The target is an Xcc1710-like domain-containing protein from an unclassified Ferrovum, possibly just one domain of it.

Target sequence: MKLINHLPDANFNITGHGKDFVMVNKERLEKSLVISPTRLERAWVNTLNELNEEHIAQLVAWQPAVLLLGTGHTLTFPKTAILRPLIEAQIGFEVMDTQAACRTYNVLVSEDRFVVAALIV

Starting nanobody, numbered sequentially along the chain: QVQLQESGGGSVQAGGSLKLSCAASGRSLSDYPVGWFRQAPGQDREFVATIGSFGTTLYADSVKGRFTISRDNAKNTGYLQMNSLKPEDTAVYYCAASKYFLALYVDDVDYWGQGTQVTVSS

Structure prediction before any mutation:
Amino acid sequence: MKLINHLPDANFNITGHGKDFVMVNKERLEKSLVISPTRLERAWVNTLNELNEEHIAQLVAWQPAVLLLGTGHTLTFPKTAILRPLIEAQIGFEVMDTQAACRTYNVLVSEDRFVVAALIV
Amino acid sequence: QVQLQESGGGSVQAGGSLKLSCAASGRSLSDYPVGWFRQAPGQDREFVATIGSFGTTLYADSVKGRFTISRDNAKNTGYLQMNSLKPEDTAVYYCAASKYFLALYVDDVDYWGQGTQVTVSS
Repeated sequence: MKLINHLPDANFNITGHGKDFVMVNKERLEKSLVISPTRLERAWVNTLNELNEEHIAQLVAWQPAVLLLGTGHTLTFPKTAILRPLIEAQIGFEVMDTQAACRTYNVLVSEDRFVVAALIV
Repeated sequence: QVQLQESGGGSVQAGGSLKLSCAASGRSLSDYPVGWFRQAPGQDREFVATIGSFGTTLYADSVKGRFTISRDNAKNTGYLQMNSLKPEDTAVYYCAASKYFLALYVDDVDYWGQGTQVTVSS
């Protein structure tokens, strides 16, 4: 059975996902990305090991109500120190594998939350 | 292996309150999203609420404003405060934990409790 999500009035929706890709609207993206309802950044860090505090601080500038960090094929928790900008800005966040992040993004957007998902692919 | 045990269920009049607890053993809950699901007789098990490892909460529309999910990692316990209860809240309530995901869907749950009965009479 194919799940068809209700598409909200957002500009950017996750319309599919798999092991090595994320579908945004009609576009298949096979590299890491950052997405919110109003913005898509197609160039993101390639691996979690490259992720640092400056990258996280840049995500704070997106002003998320909730930040989702998709860590790729498997869940890998980043070092707590690099997450400091989110903690200091009091931004709620969660860490999960990327496919779970895609499913969670869709649910939270349907609840009218301004979600930013940073997805390693 | 995580073992989950619910408590706090029982019978209450409509408009009343109950607080459910979900005590975990075998492993710490601190890295796990924790959720609550419920199942009325003859119905599918349905999502009620979830709380992520870092505190993000989500609620089913039917319970928003009435139920509050929380967690106390030091006590290795999750909670569901249920206020303004209605007869349609009558169900067996299950605690759920998911290692890799907010516990939004039955199929994504890694660990289930045995359930606790909540009965709301009119």

All structures and effects on binding here are a prediction model's plausible estimates, not measurements.

What happens with Y100->W and Y105->L in the binder's CDR3? Y100 only grazes the target's D97 and A100, and Y105 has no steady contact. The variant scores far below the starting design, our baseline. The model cannot place it with confidence, and the old contacts are too faint to explain why.

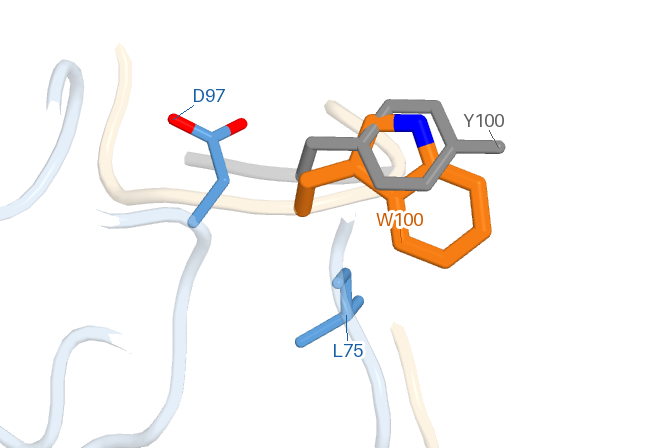
Y100->W laid onto the baseline pose near target L75 and D97, with the old side chain gray, the new one orange and target residues blue. The close-ups each come from a single predicted structure, whose polar contacts are dashed; the description keeps to bonds found in a majority of the models.

How does CDR3 take the polar pair L104->Q and Y105->E? The binder's L104 brushes the target's V107, while Y105 has no regular partner. Computed binding goes down sharply. No reliable pose emerges, so neither substitution can be singled out.

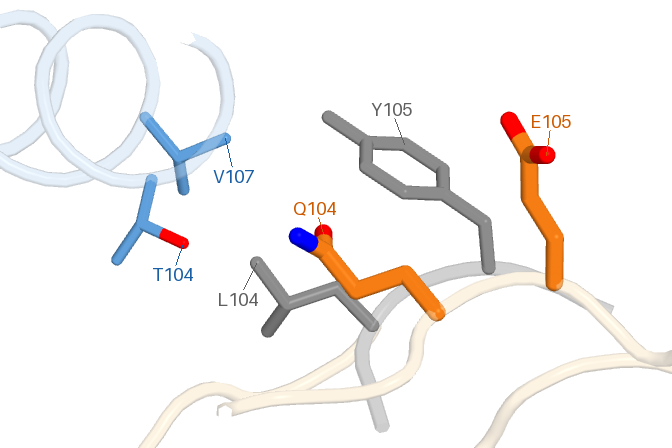
L104->Q and Y105->E with target T104 and V107.

What about adding positive charges through S53->R and L104->K? S53, in CDR2, makes a backbone hydrogen bond to the target's E94, and L104 has its light touch on target V107. This variant ranks better and becomes the baseline. R53 keeps the backbone bond, and K104 still just reaches V107. The added charge might suit a site containing the target's E94 and E111, but neither residue forms a salt bridge, so the contacts leave the gain unexplained.

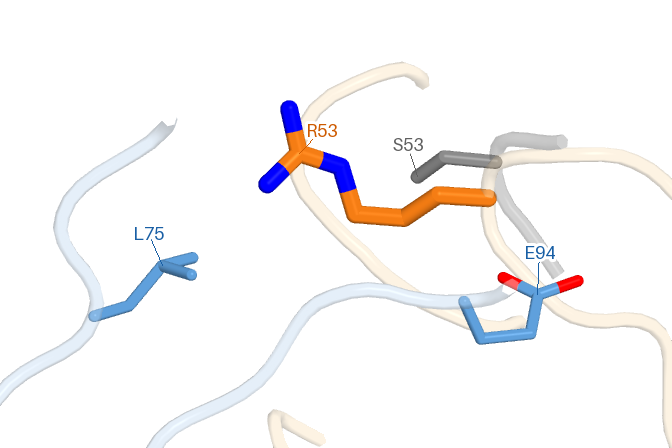
S53->R with target L75 and E94.

What do smaller CDR2 side chains, F54->V and L58->S, do? F54 rests against the target's F93 and E94 and bonds to E94 through the backbone. L58 lies against the target's V107 and E111. The pair is predicted to be severely damaging. There is no trustworthy pose to inspect, but shrinking two packing residues at once probably removes too much buried surface.

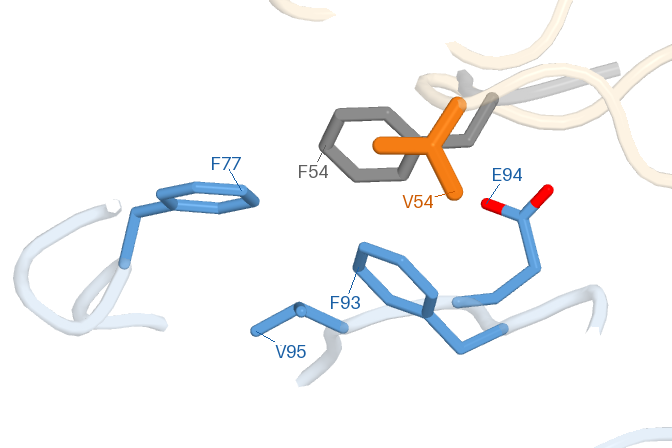
F54->V with target F77, F93, E94 and V95.

How does the binder fare with L58->E and D108->L? L58 covers the target's V107 and E111, and the binder's D108 forms a salt bridge with target R103. The variant ranks far worse than the baseline. Its placement is uncertain, though the chemistry suggests two problems: glutamate would bring negative charge toward E111, and leucine cannot pair with arginine.

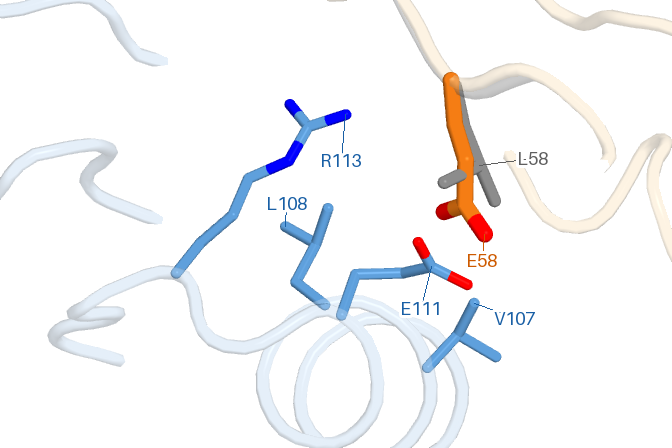
L58->E laid onto the baseline pose near target V107, L108, E111 and R113.

And L102->S with D108->Y? The binder's L102 sits on T104 and V107 of a target helix, while D108 pairs with R103 on the same helix. Computed binding falls steeply. The model finds no convincing pose, perhaps because a hydrophobic contact and a charge pair are given up together.

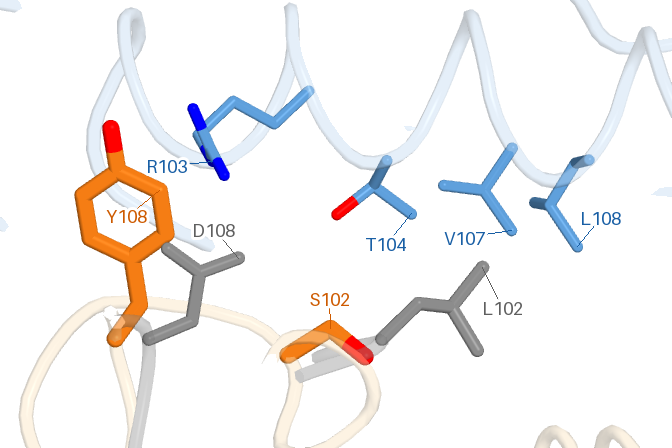
L102->S and D108->Y laid onto the baseline pose near target R103, T104, V107 and L108.

What follows from L102->N and K104->M? L102 packs against the target's T104 and V107, and K104 skims V107. The result scores below the baseline. M104 keeps that faint contact, but N102 only brushes the target's R103 and T104. Elsewhere, the binder's L58 and D61 lose contact with target E111, and the D108 salt bridge disappears. A polar amide is probably a poor replacement for leucine beside V107.

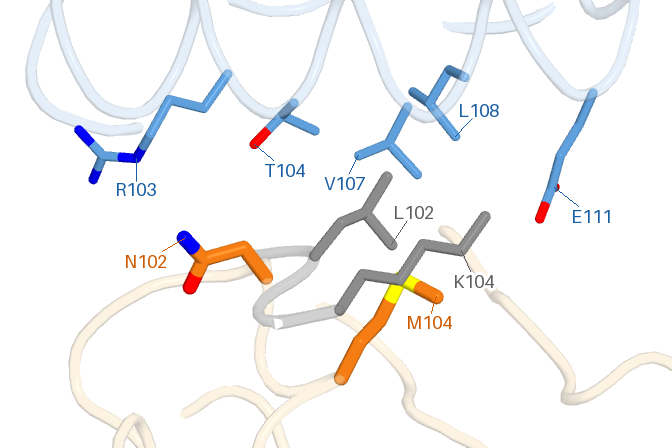
L102->N and K104->M with target R103, T104, V107, L108 and E111.

How does CDR2 respond to R53->G and T56->N? Both old residues make backbone hydrogen bonds to the target's E94, and T56 adds packing and a further hydrogen bond there. This pair is predicted to be damaging. N56 still hydrogen-bonds to E94 and reaches the target's V66 and G92, while the binder's Y105 gains contact with target V107. However, both backbone bonds are gone, G53 hardly meets E94, and F54 stops packing against it. The loop's hold on this target strand seems to have loosened.

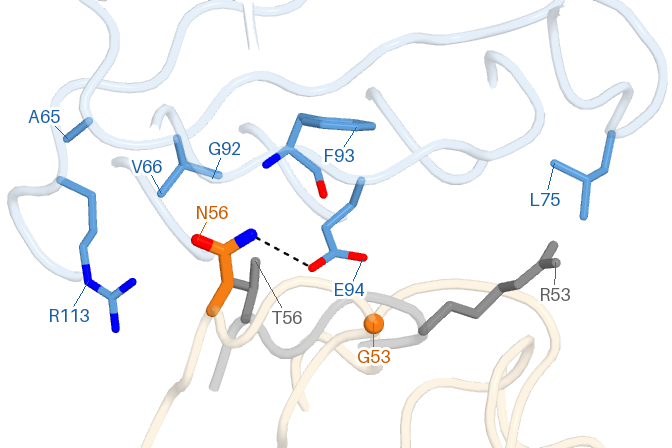
T56->N and R53->G with target residues including V66, G92, F93 and E94.

What is the effect of G52->D and F54->L? G52 lightly touches the target's E94, and F54 contacts both F93 and E94. The variant scores far below the baseline. With no dependable pose, the cause is a guess: aspartate may crowd and repel E94, and leucine lacks the ring's broad face.

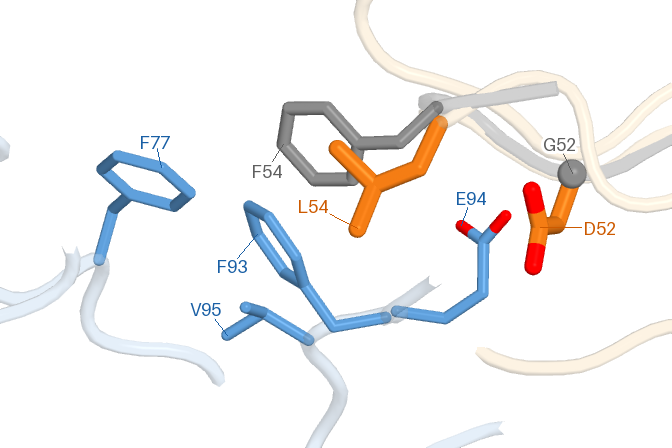
F54->L and G52->D laid onto the baseline pose near target F77, F93, E94 and V95.

Where do L58->V and Y105->R lead? L58 leans on the target's V107 and E111, and in this baseline Y105 grazes target R103. Computed binding goes down. V58 makes only glancing contact with the target's L108, E111 and R113, and R105 finds no steady partner. The binder's D108 loses its salt bridge, and D61 is no longer near target E111. Valine may simply be too short to fill leucine's place.

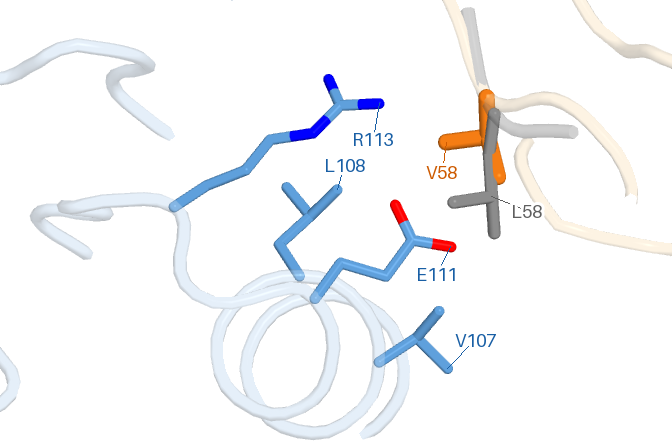
L58->V with target V107, L108, E111 and R113.

What if Y105->R comes with L102->P? Y105 is barely in touch with the target's R103, while L102 covers target T104 and V107. This variant ranks worse. P102 preserves both packing contacts, but R105 has none, and the D108 salt bridge is again missing. Since both R105 variants lose that bridge, an extra arginine near the target's R103 may be unwelcome, although the bridge can also vanish without it.

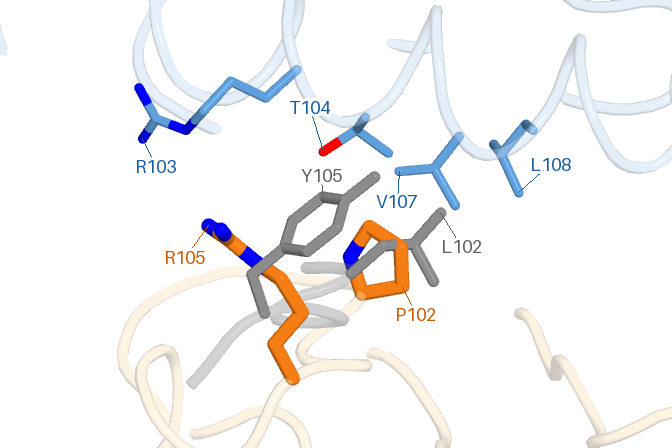
L102->P and Y105->R with target R103, T104, V107 and L108.

How about L102->F with Y105->E? Again, L102 starts against the target's T104 and V107, with Y105 at the edge of R103. The combination scores below the baseline. Neither new residue holds a steady contact, although the binder's Y100 now packs against target L75. The larger ring apparently fails to settle where leucine sat, so hydrophobicity alone may not be enough.

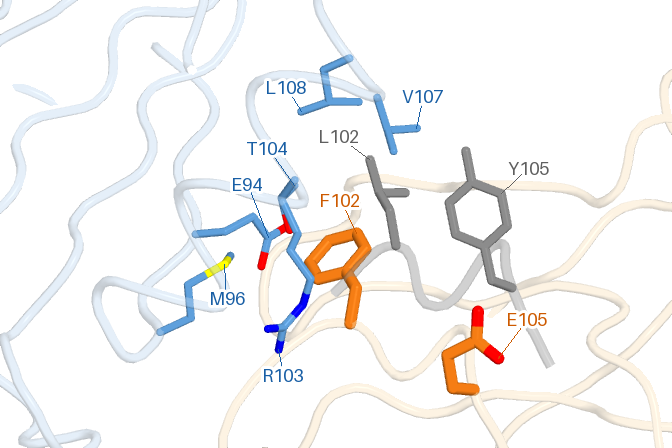
L102->F and Y105->E with target residues including R103, T104, V107 and L108.

What comes of T56->V and V106->P? T56 packs and hydrogen-bonds against the target's E94, while the binder's V106 has no stable contact. The pair is predicted to be advantageous and is carried into the baseline. V56 gives up the side-chain hydrogen bond but keeps the backbone one, and packs across the target's V66, G92, F93 and E94. Elsewhere, L58 lets go of target E111, and L102 of target T104. Replacing a hydroxyl with a methyl plausibly suits this largely nonpolar patch, though P106, still without a partner, could contribute by stiffening CDR3.

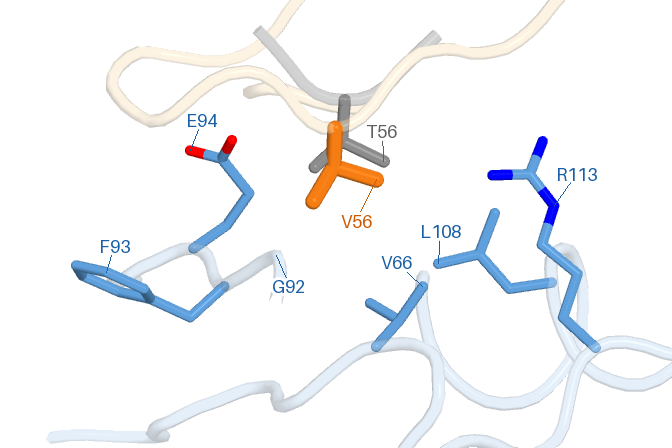
T56->V with target residues including V66, G92, F93 and E94.

What happens with F54->M and S98->L? F54 now nestles among the target's F77, F93, E94 and V95, while S98 in CDR3 makes no steady contact. The variant ranks far worse. M54 retains the backbone bond and most of the packing but misses V95, L98 gains no partner, and the binder's D61 is no longer close to target E111. These modest shifts hardly explain so large a drop. Still, every variant lacking F54 fares badly, which suggests the ring matters.

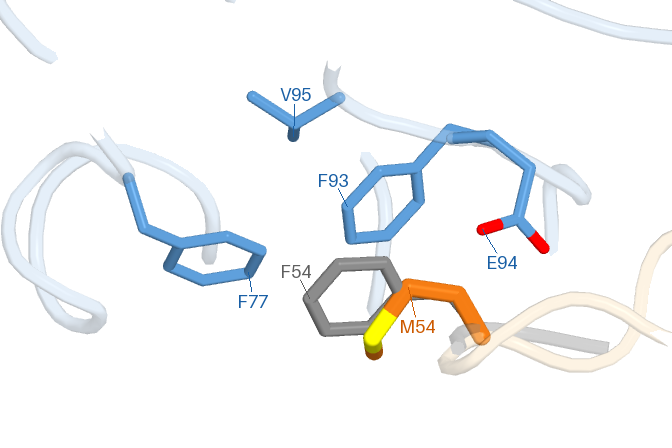
F54->M with target F77, F93, E94 and V95.

What do L29->I in CDR1 and Y105->E in CDR3 change? Neither old residue holds a steady contact with the target. Computed binding goes up, and both substitutions join the baseline. The new residues have no regular partners either, but L58 regains its packing against target E111, so the effect may be indirect. E105 also appears in two poorer variants, which suggests their other substitutions, or the surrounding sequence, were responsible there.

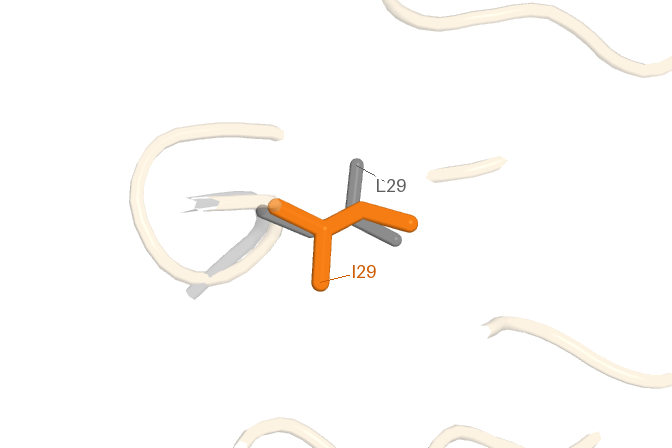
L29->I, with no target residue close enough to be drawn.

That design is the best overall. It combines L29->I, S53->R, T56->V, L104->K, Y105->E and V106->P, has a confidently predicted interface, and scores far above the start.

Final sequence: QVQLQESGGGSVQAGGSLKLSCAASGRSISDYPVGWFRQAPGQDREFVATIGRFGVTLYADSVKGRFTISRDNAKNTGYLQMNSLKPEDTAVYYCAASKYFLAKEPDDVDYWGQGTQVTVSS

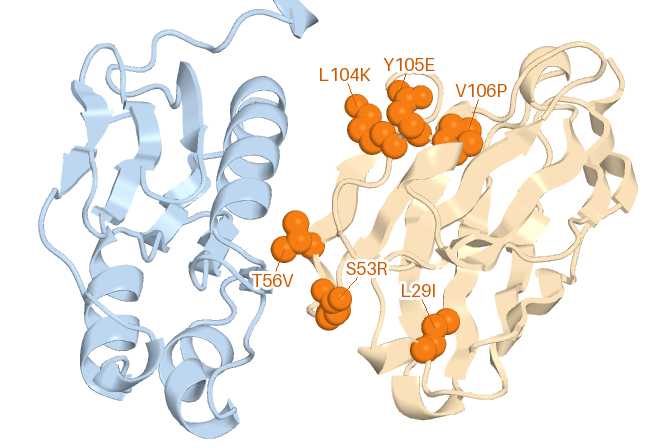
The final complex, with the target pale blue, the binder pale orange and the changed side chains as orange spheres.

The predictions favor a binder whose CDR2 grips the target strand around E94, using backbone hydrogen bonds from positions 53 to 56 and another from T57 to the target's R113. They favor phenylalanine at 54 against the target's F77, F93 and V95, and a compact nonpolar residue such as valine at 56 beside target V66. Arginine at 53 also ends up packed against target F77.

Along the target helix, the preference is for leucine at binder positions 58 and 102, both meeting V107. The binder's Y100 hydrogen-bonds to target D97 and rests on A100, its F101 covers target T104, and its framework K64 pairs with target E111. Aspartate at 108 looks worth keeping, since both variants replacing it score far lower, although its salt bridge is not among the final contacts.

The predictions discourage losing the ring at 54, shortening the side chain at 58, replacing leucine at 102, and placing new acidic residues beside the target's E94 or E111. Because every variant carries two substitutions, each of these preferences is an inference from pairs.